The target is the SH3 domain-containing portion of a protein annotated as a bacterial dipeptidyl-peptidase, from Erythrobacteraceae.

Target sequence: MPAEPLRLTGAVDRPVPGTLPLRGDLAHIALARTHLVQNYVAPLPGAVGARPTSLRLQPAEDSPVVAELAPAQPLEILDRAGAWIWVCLGPQGPSGYVPASALA

The starting design is a helical minibinder of 81 residues: QSAKEFLLELLKEMEKSGRDPDEEYKLIKGQLRAIKLIDDEEEAKERFRFLLEYFDEEAEAYADDKEFRKIKKKLLDFQAQ

A model of the two together, with the target as the first chain:
Amino acid sequence: MPAEPLRLTGAVDRPVPGTLPLRGDLAHIALARTHLVQNYVAPLPGAVGARPTSLRLQPAEDSPVVAELAPAQPLEILDRAGAWIWVCLGPQGPSGYVPASALA
Amino acid sequence: QSAKEFLLELLKEMEKSGRDPDEEYKLIKGQLRAIKLIDDEEEAKERFRFLLEYFDEEAEAYADDKEFRKIKKKLLDFQAQ
């Protein structure tokens, strides 16, 4: 038996953070065939509110920005982290956090 | 027995296991949990194939793991039906 078993999420397939709706032990259900995590989430449809907002890598105001989102832009809601919502622009990303107050 | 019914039953058995879960068993359960969310027989068949390929590829690495062998045998038995 090897000292360390091969991981199901394999380092070979781990994408750059924010490029796919995948974090730690949670991923968008569409990734279930290609990325193995402990839990999956079915997205809820949502949209950016009346003002533009930044899609952030971390749920923090000083986080690097993944993308700038236009008012009313459609997105998928994946999880809530306090005042922040983890979202993606589609099942193939990108993903990141927006303030809950920034959504419609 | 459909693939969906088989895999959901396998999940129930794995959730009841007294074994201390390791990372691989958590990820296998994740795949089975995905079947509940999708609730579609064709997708369940695809996940069955994925799991069977995983257990076949990892057979040498986990040759001494009794739980791994048990799960693999269940997958193979279902495939043969």

The site on the target includes a loop running from P5 to T9, the helical residues I29 and A32, a loop carrying R33, L36, V37 and Q38, and a strand from N39 to V41. The binder meets it with its second and third helices. All the structures here are computed rather than measured, so read every effect on binding as a prediction.

Each round makes one edit to the running best, which at first is the starting design.

## Round 1: A34S

The binder's A34, in helix 2, rests against the target's Y40. Should we expect A34S to leave binding intact, or change it?

Change it, for the worse, according to the prediction. The model no longer places the binder with confidence, and the edit is dropped. Serine's hydroxyl may be poorly accommodated where a plain methyl group met the aromatic ring.

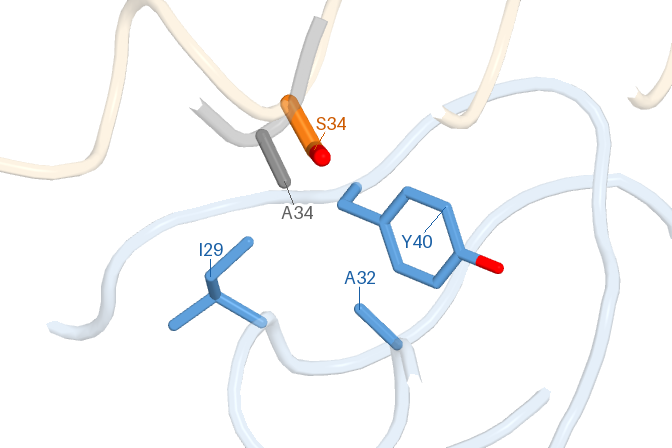
A34S near the target's I29, A32 and Y40, with the old side chain in gray, the new one in orange and target residues in blue, as in the other close-ups. Only one of the repeated predictions is pictured each time, with dashes for its possible hydrogen bonds; some don't hold up in repeat predictions, and the text doesn't count them.

## Round 2: A34L

A34L puts a larger, nonpolar side chain where alanine touches the target's Y40. Suppose someone says this would impair recognition. True?

True, predicted recognition is impaired, and no reliable docking emerges. With serine and leucine both set aside, the likely reading is that this spot suits something both small and nonpolar.

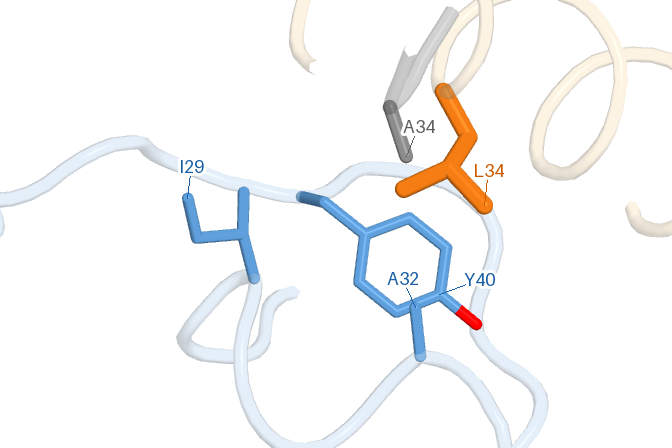
A34L with the target's I29, A32 and Y40.

## Round 3: E24Q

The binder's E24, in helix 2, lies against the target's L8. In the model, does E24Q tighten or loosen the complex?

Neither; the modelled complex holds about as well, so E24 stays. Glutamine touches the target's R7 instead, while the binder's I38 loses contact with the target's I29. The negative charge at position 24 appears dispensable.

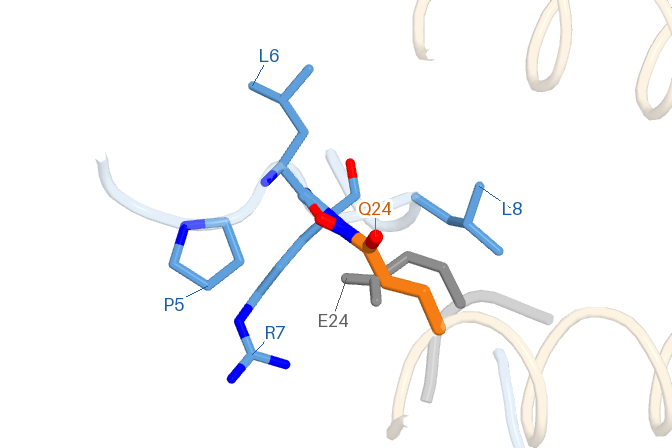
E24Q beside the target loop from P5 to L8.

## Round 4: R33E

The binder's R33, in helix 2, hydrogen bonds to the backbone of the target's Q38. Does R33E undermine what the running best already does well?

Yes, predicted binding falls sharply, the binder's placement becomes uncertain, and the edit is discarded. Arginine can donate hydrogen bonds to a backbone carbonyl, whereas glutamate is shorter, oppositely charged and normally no donor. Any of those differences could matter.

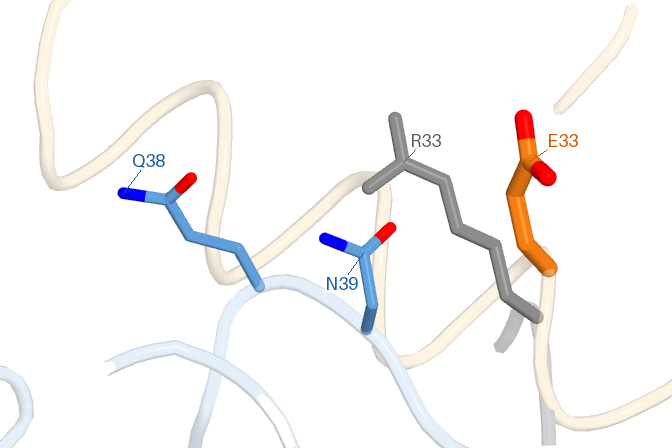
The binder's R33E edit with the target's Q38 and N39.

## Round 5: R33S

R33S puts a small, neutral side chain in place of the binder arginine that bonds to the target's Q38 backbone. Should we expect binding to hold or change?

It is predicted to change greatly for the worse, with no dependable binding mode, so arginine stays. Since a neutral replacement also suffers, the trouble is probably the loss of arginine itself.

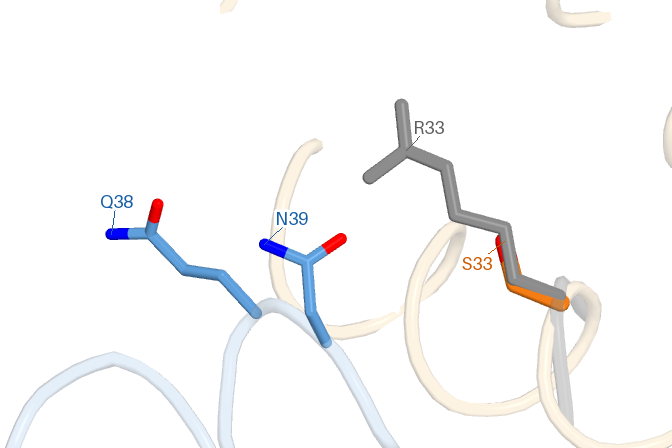
The binder's R33S edit with the target's Q38 and N39.

## Round 6: E24W

E24W brings a large aromatic side chain to the binder position touching the target's L8. Is it true that this would impair recognition?

It is, in the prediction. The model cannot settle on a docked arrangement, and the edit is dropped. Glutamine was tolerated here, so tryptophan's bulk is a likelier culprit than the missing charge.

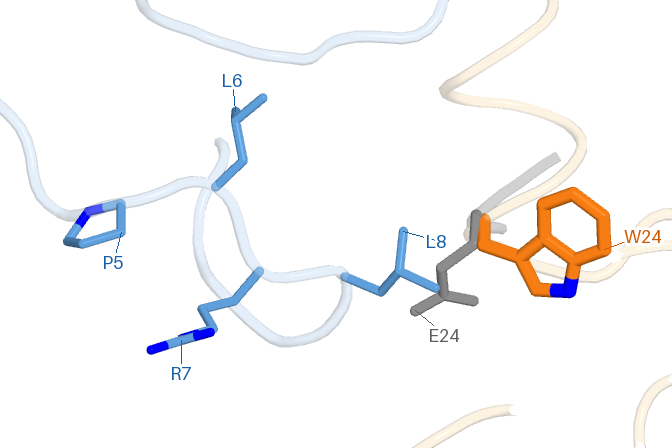
E24W beside the target loop from P5 to L8.

## Round 7: R19A

The binder's R19 sits in a loop and makes no lasting contact with the target. Does R19A tighten or loosen the modelled complex?

It tightens the modelled complex greatly, and this design becomes the running best. A19 makes no lasting contact either, but the binder's F50, in helix 3, now leans on the target's R7. The effect is presumably indirect, perhaps through how the loop sets the helices; the contacts do not explain its size.

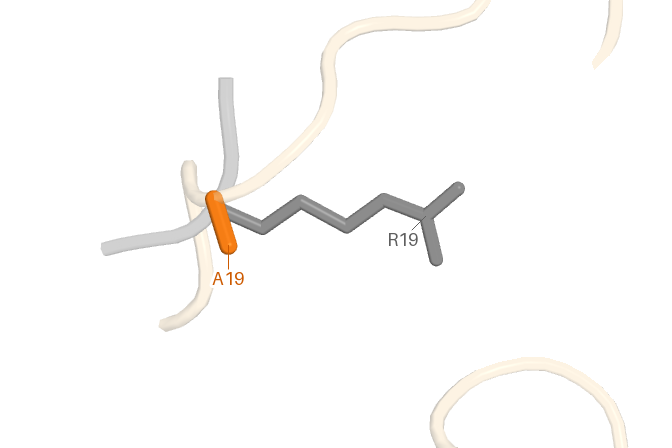
R19A, with the old binder laid onto the new pose and no target residue near enough to draw.

## Round 8: L37K

The binder's L37, in helix 2, nestles against the target's I29, Y40 and V41. Does L37K undermine the running best, which now carries R19A?

Yes, severely, by the prediction. The binder has no convincing position on the target, and leucine is kept. These three target residues form a hydrophobic patch, where burying a charged amine is likely to be costly.

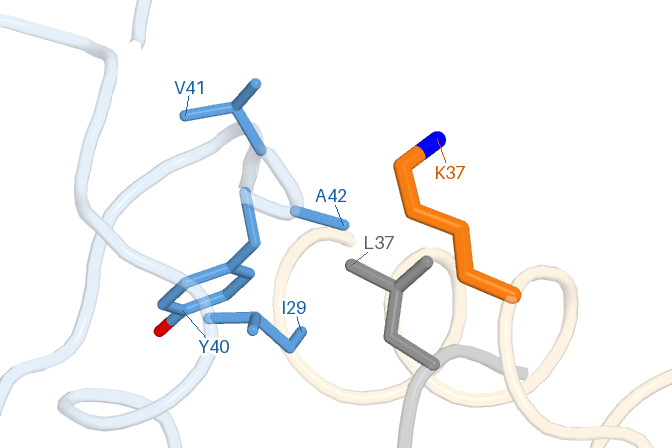
L37K with the target's I29, Y40, V41 and A42.

## Round 9: K26R

The binder's K26, in helix 2, rests on the target's Q38. K26R keeps the positive charge, so should we expect it to leave binding intact, or change it?

Change it, and much for the worse, the model predicts. The docking becomes unreliable, and the edit is dropped. Charge alone is evidently insufficient. Arginine's broad tip may fit badly, though one contact says little about so large an effect.

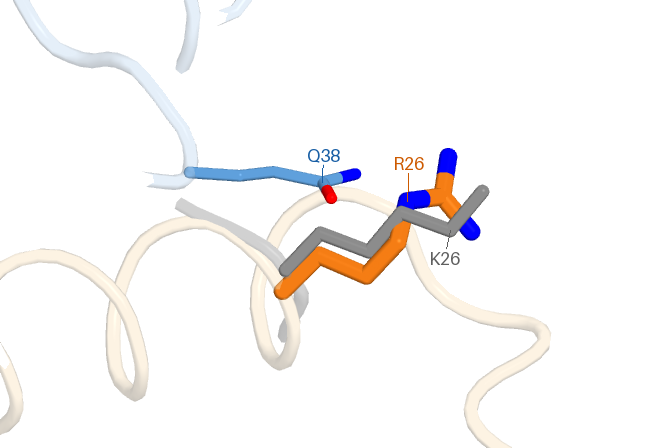
K26R beside the target's Q38.

## Round 10: L37F

L37F swaps an aromatic ring for the leucine that meets the target's I29, Y40 and V41. This would impair recognition: true or false?

True, predicted recognition is badly impaired, and no trustworthy complex forms in the model. Leucine stays. Phenylalanine is hydrophobic too, which suggests that the patch selects for size and shape as well.

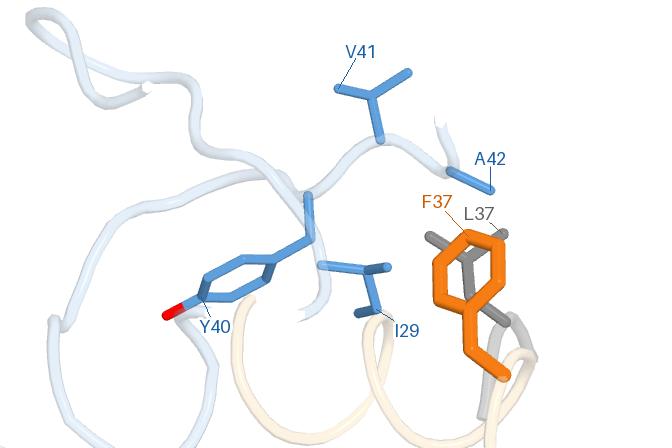
L37F with the target's I29, Y40, V41 and A42.

## Round 11: E58Q

The binder's E58, in helix 3, only grazes the target's T9. In the model, does E58Q tighten or loosen the complex?

It loosens the modelled complex considerably and is discarded. Q58 has no persistent target contact. Elsewhere, the binder's I38 parts from the target's I29, its F50 leaves the target's R7, and its E43 loses a salt bridge to the target's R33. The glutamate's charge may help position the binder, but the mechanism is unclear.

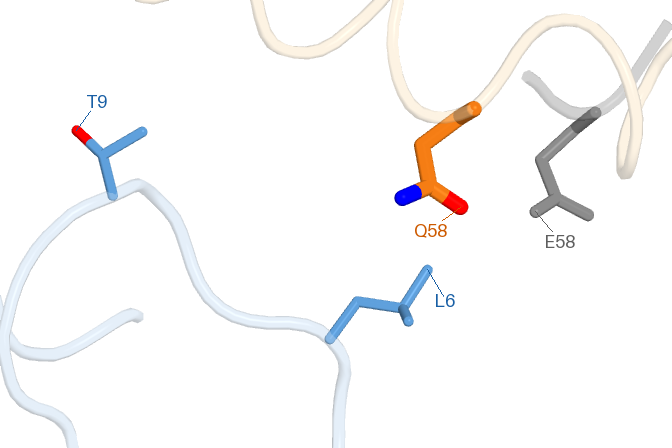
E58Q with the target's L6 and T9.

## Round 12: E58M

E58M makes the same binder residue, just brushing the target's T9, nonpolar. Does it undermine what the running best does well?

Yes, predicted binding weakens, though less than with glutamine, and E58 stays. M58 makes no sustained contact. The binder's R47 gains a hydrogen bond to the target's A32 backbone and touches the target's R33, but the binder's I28 comes off the target's L8. Both replacements remove a negative charge, which may be what matters.

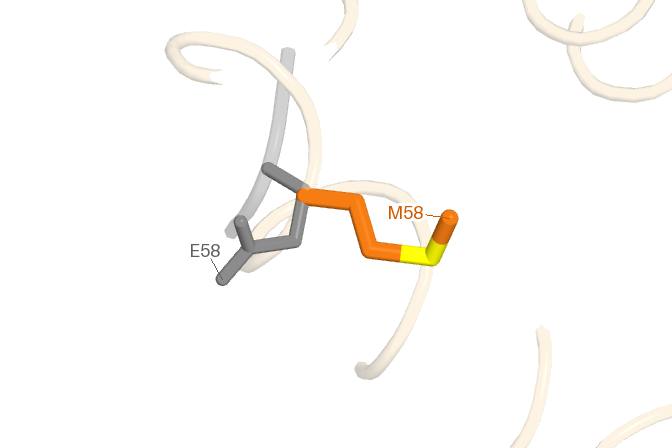
E58M, with the old binder laid onto the new pose and no target residue within drawing range.

## Round 13: E43D

The binder's E43, in helix 3, forms a salt bridge with the target's R33. Should we expect the shorter acid in E43D to preserve binding or change it?

Predicted binding is essentially preserved, and the running best remains as it was. D43 loses the bridge, while the binder's R47 gains a hydrogen bond to the target's A32 backbone. Either the bridge contributes little or the new bond compensates.

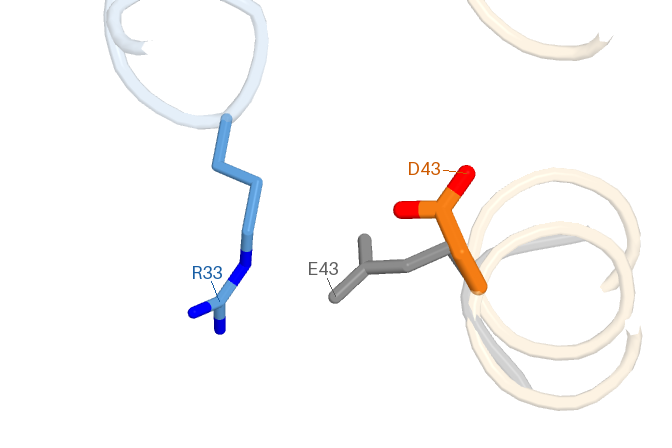
E43D with the target's R33.

## Round 14: L37N

L37N puts a polar amide where the binder's leucine touches the target's I29, Y40 and V41. Would it be true to say this impairs recognition?

Yes, predicted recognition drops steeply, leaving the binding mode unresolved, and the edit is dropped. Charged, aromatic and polar replacements have all fared badly, so the patch probably wants leucine's combination of shape and nonpolar surface.

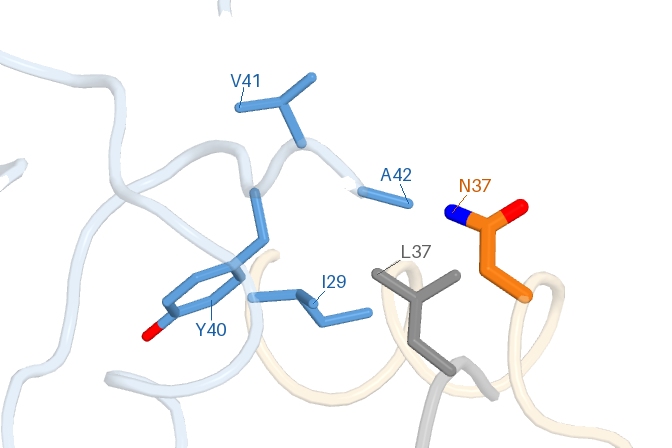
L37N with the target's I29, Y40, V41 and A42.

## Round 15: E24D

E24D shortens the binder glutamate lying against the target's L8. Does the modelled complex tighten or loosen?

Neither; it is about unchanged, and E24 is retained. Aspartate still touches L8. Taken with glutamine and tryptophan, this suggests that the position accepts modest polar side chains but has trouble with a bulky ring.

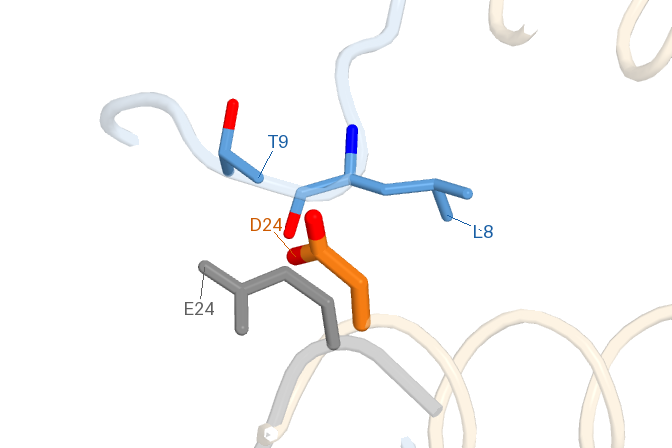
E24D with the target's L8 and T9.

## Round 16: F50M

The binder's F50 lies across the target's L6, R7 and L8. Does F50M undermine what the running best already does well?

No, it builds on it: predicted binding improves, and F50M joins R19A in the running best. Methionine keeps contact with all three residues. The binder's E46 and R47 now touch the target's L6, with E46 also hydrogen bonding to its backbone, although the binder's L27 loses the target's L8. A slimmer, flexible side chain may let helix 3 settle closer to this loop.

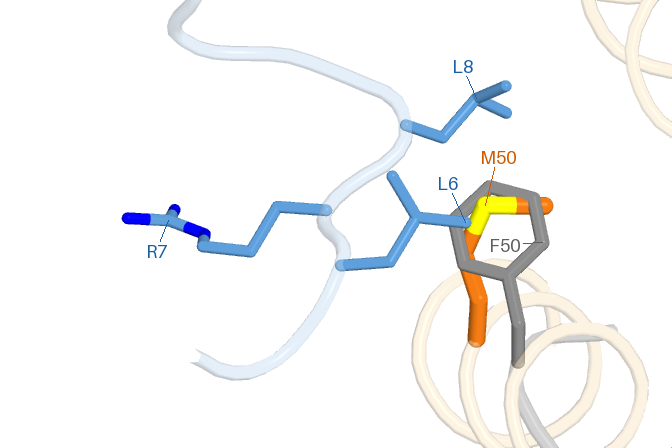
F50M against the target's L6, R7 and L8.

## Round 17: R33Q

R33Q gives the binder a neutral amide in place of the arginine bonded to the target's Q38 backbone. Should we expect binding to stay intact or change?

Expect a large change for the worse, with the model unsure where the binder sits. Arginine stays. Glutamine can donate hydrogen bonds, yet it suffers as glutamate and serine did, so arginine's reach, its charge or both seem necessary.

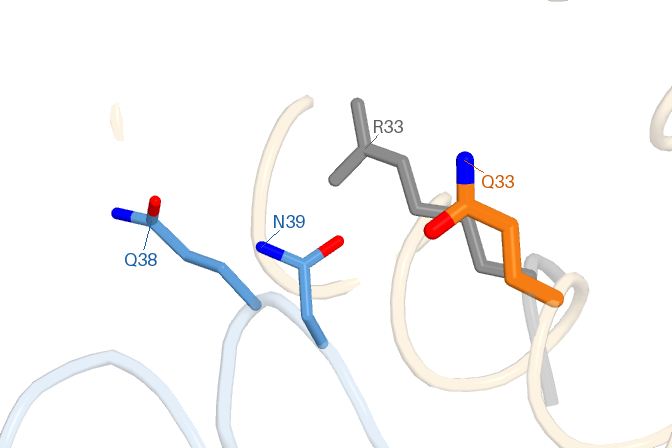
The binder's R33Q edit with the target's Q38 and N39.

## Round 18: K29R

The binder's K29, in helix 2, has no regular contact with the target. Is it true that K29R would impair recognition?

True, predicted recognition worsens, and lysine is kept. R29 also makes no regular contact. The binder's R33 gains a hydrogen bond to the target's N39, but the binder's E46 and R47 lose their hold on the target's L6. A shift in seating could account for that, though how this edit would cause one is not apparent.

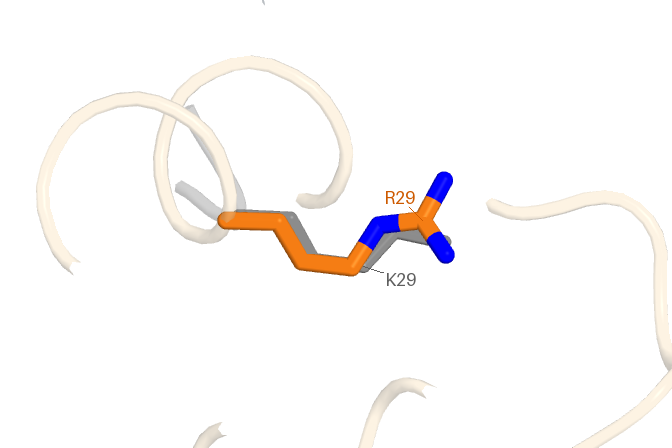
K29R, with no target residue close enough to show.

## Round 19: R47Q

The binder's R47, in helix 3, touches the target's L6 and sits near the target's R33, another positive charge. In the model, does R47Q tighten or loosen the complex?

It loosens the modelled complex dramatically, with no well-defined docking, and is dropped. Any relief from repulsion seems outweighed by what arginine supplies, perhaps packing on L6 or support for the binder's nearby acidic residues.

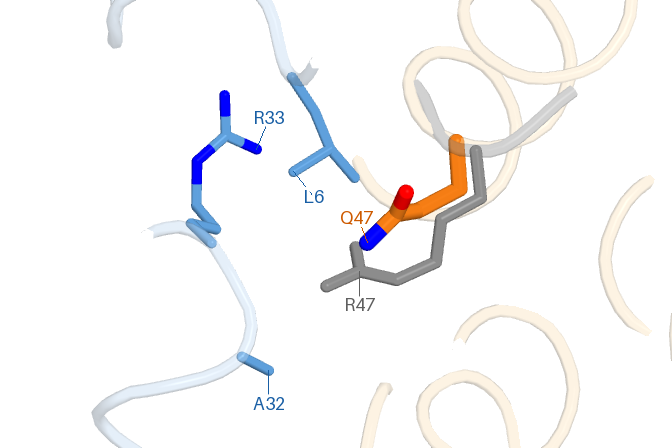
R47Q laid onto the earlier design's pose, with the target's L6, A32 and R33.

## What this target wants

The best design overall is R19A+F50M, with a confidently modelled interface and predicted binding far better than at the start.

Final sequence: QSAKEFLLELLKEMEKSGADPDEEYKLIKGQLRAIKLIDDEEEAKERFRMLLEYFDEEAEAYADDKEFRKIKKKLLDFQAQ

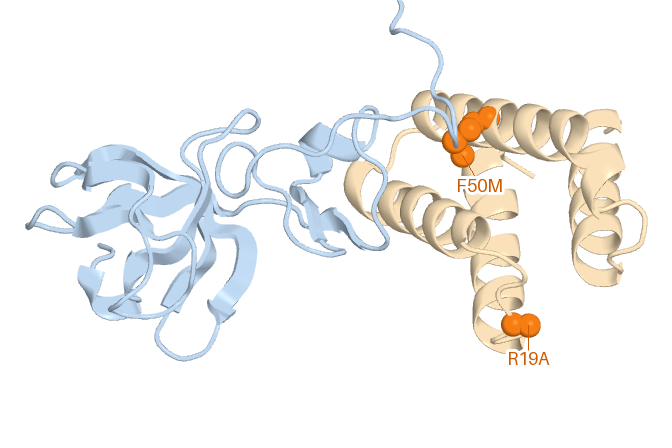
The final complex, with the target in pale blue, the binder in pale orange and the side chains changed by R19A+F50M as orange spheres.

On the binder's helix 2, the predictions favor leucine at 37 against the target's I29, Y40 and V41, a small nonpolar alanine at 34 against Y40, and arginine at 33 reaching the Q38 backbone. The binder's L27, I28, Q31 and I38 complete this face, with Q31 hydrogen bonding to the target's Y40 and A32 backbone, but they were never edited.

On helix 3, the predictions favor flexible methionine over phenylalanine at 50, along the target's L6 to L8, and arginine at 47 beside L6. In the final model, the binder's E46 and R49 bond to the L6 backbone, its Y54 covers the target's L8 and T9, and its E43 and E46 pair with the target's R33. Binder position 43 also accepts aspartate, and 24 accepts aspartate or glutamine.

Away from the main contacts, the predictions favor alanine over arginine at binder position 19, glutamate at 58 and lysine at 26 and 29. They argue against bulky replacements at 24, 34 and 37, polar ones at 34 and 37, and giving up either interface arginine, at 33 or 47. Even swapping lysine for arginine, or removing a charge at the rim, can cost this binder predicted affinity.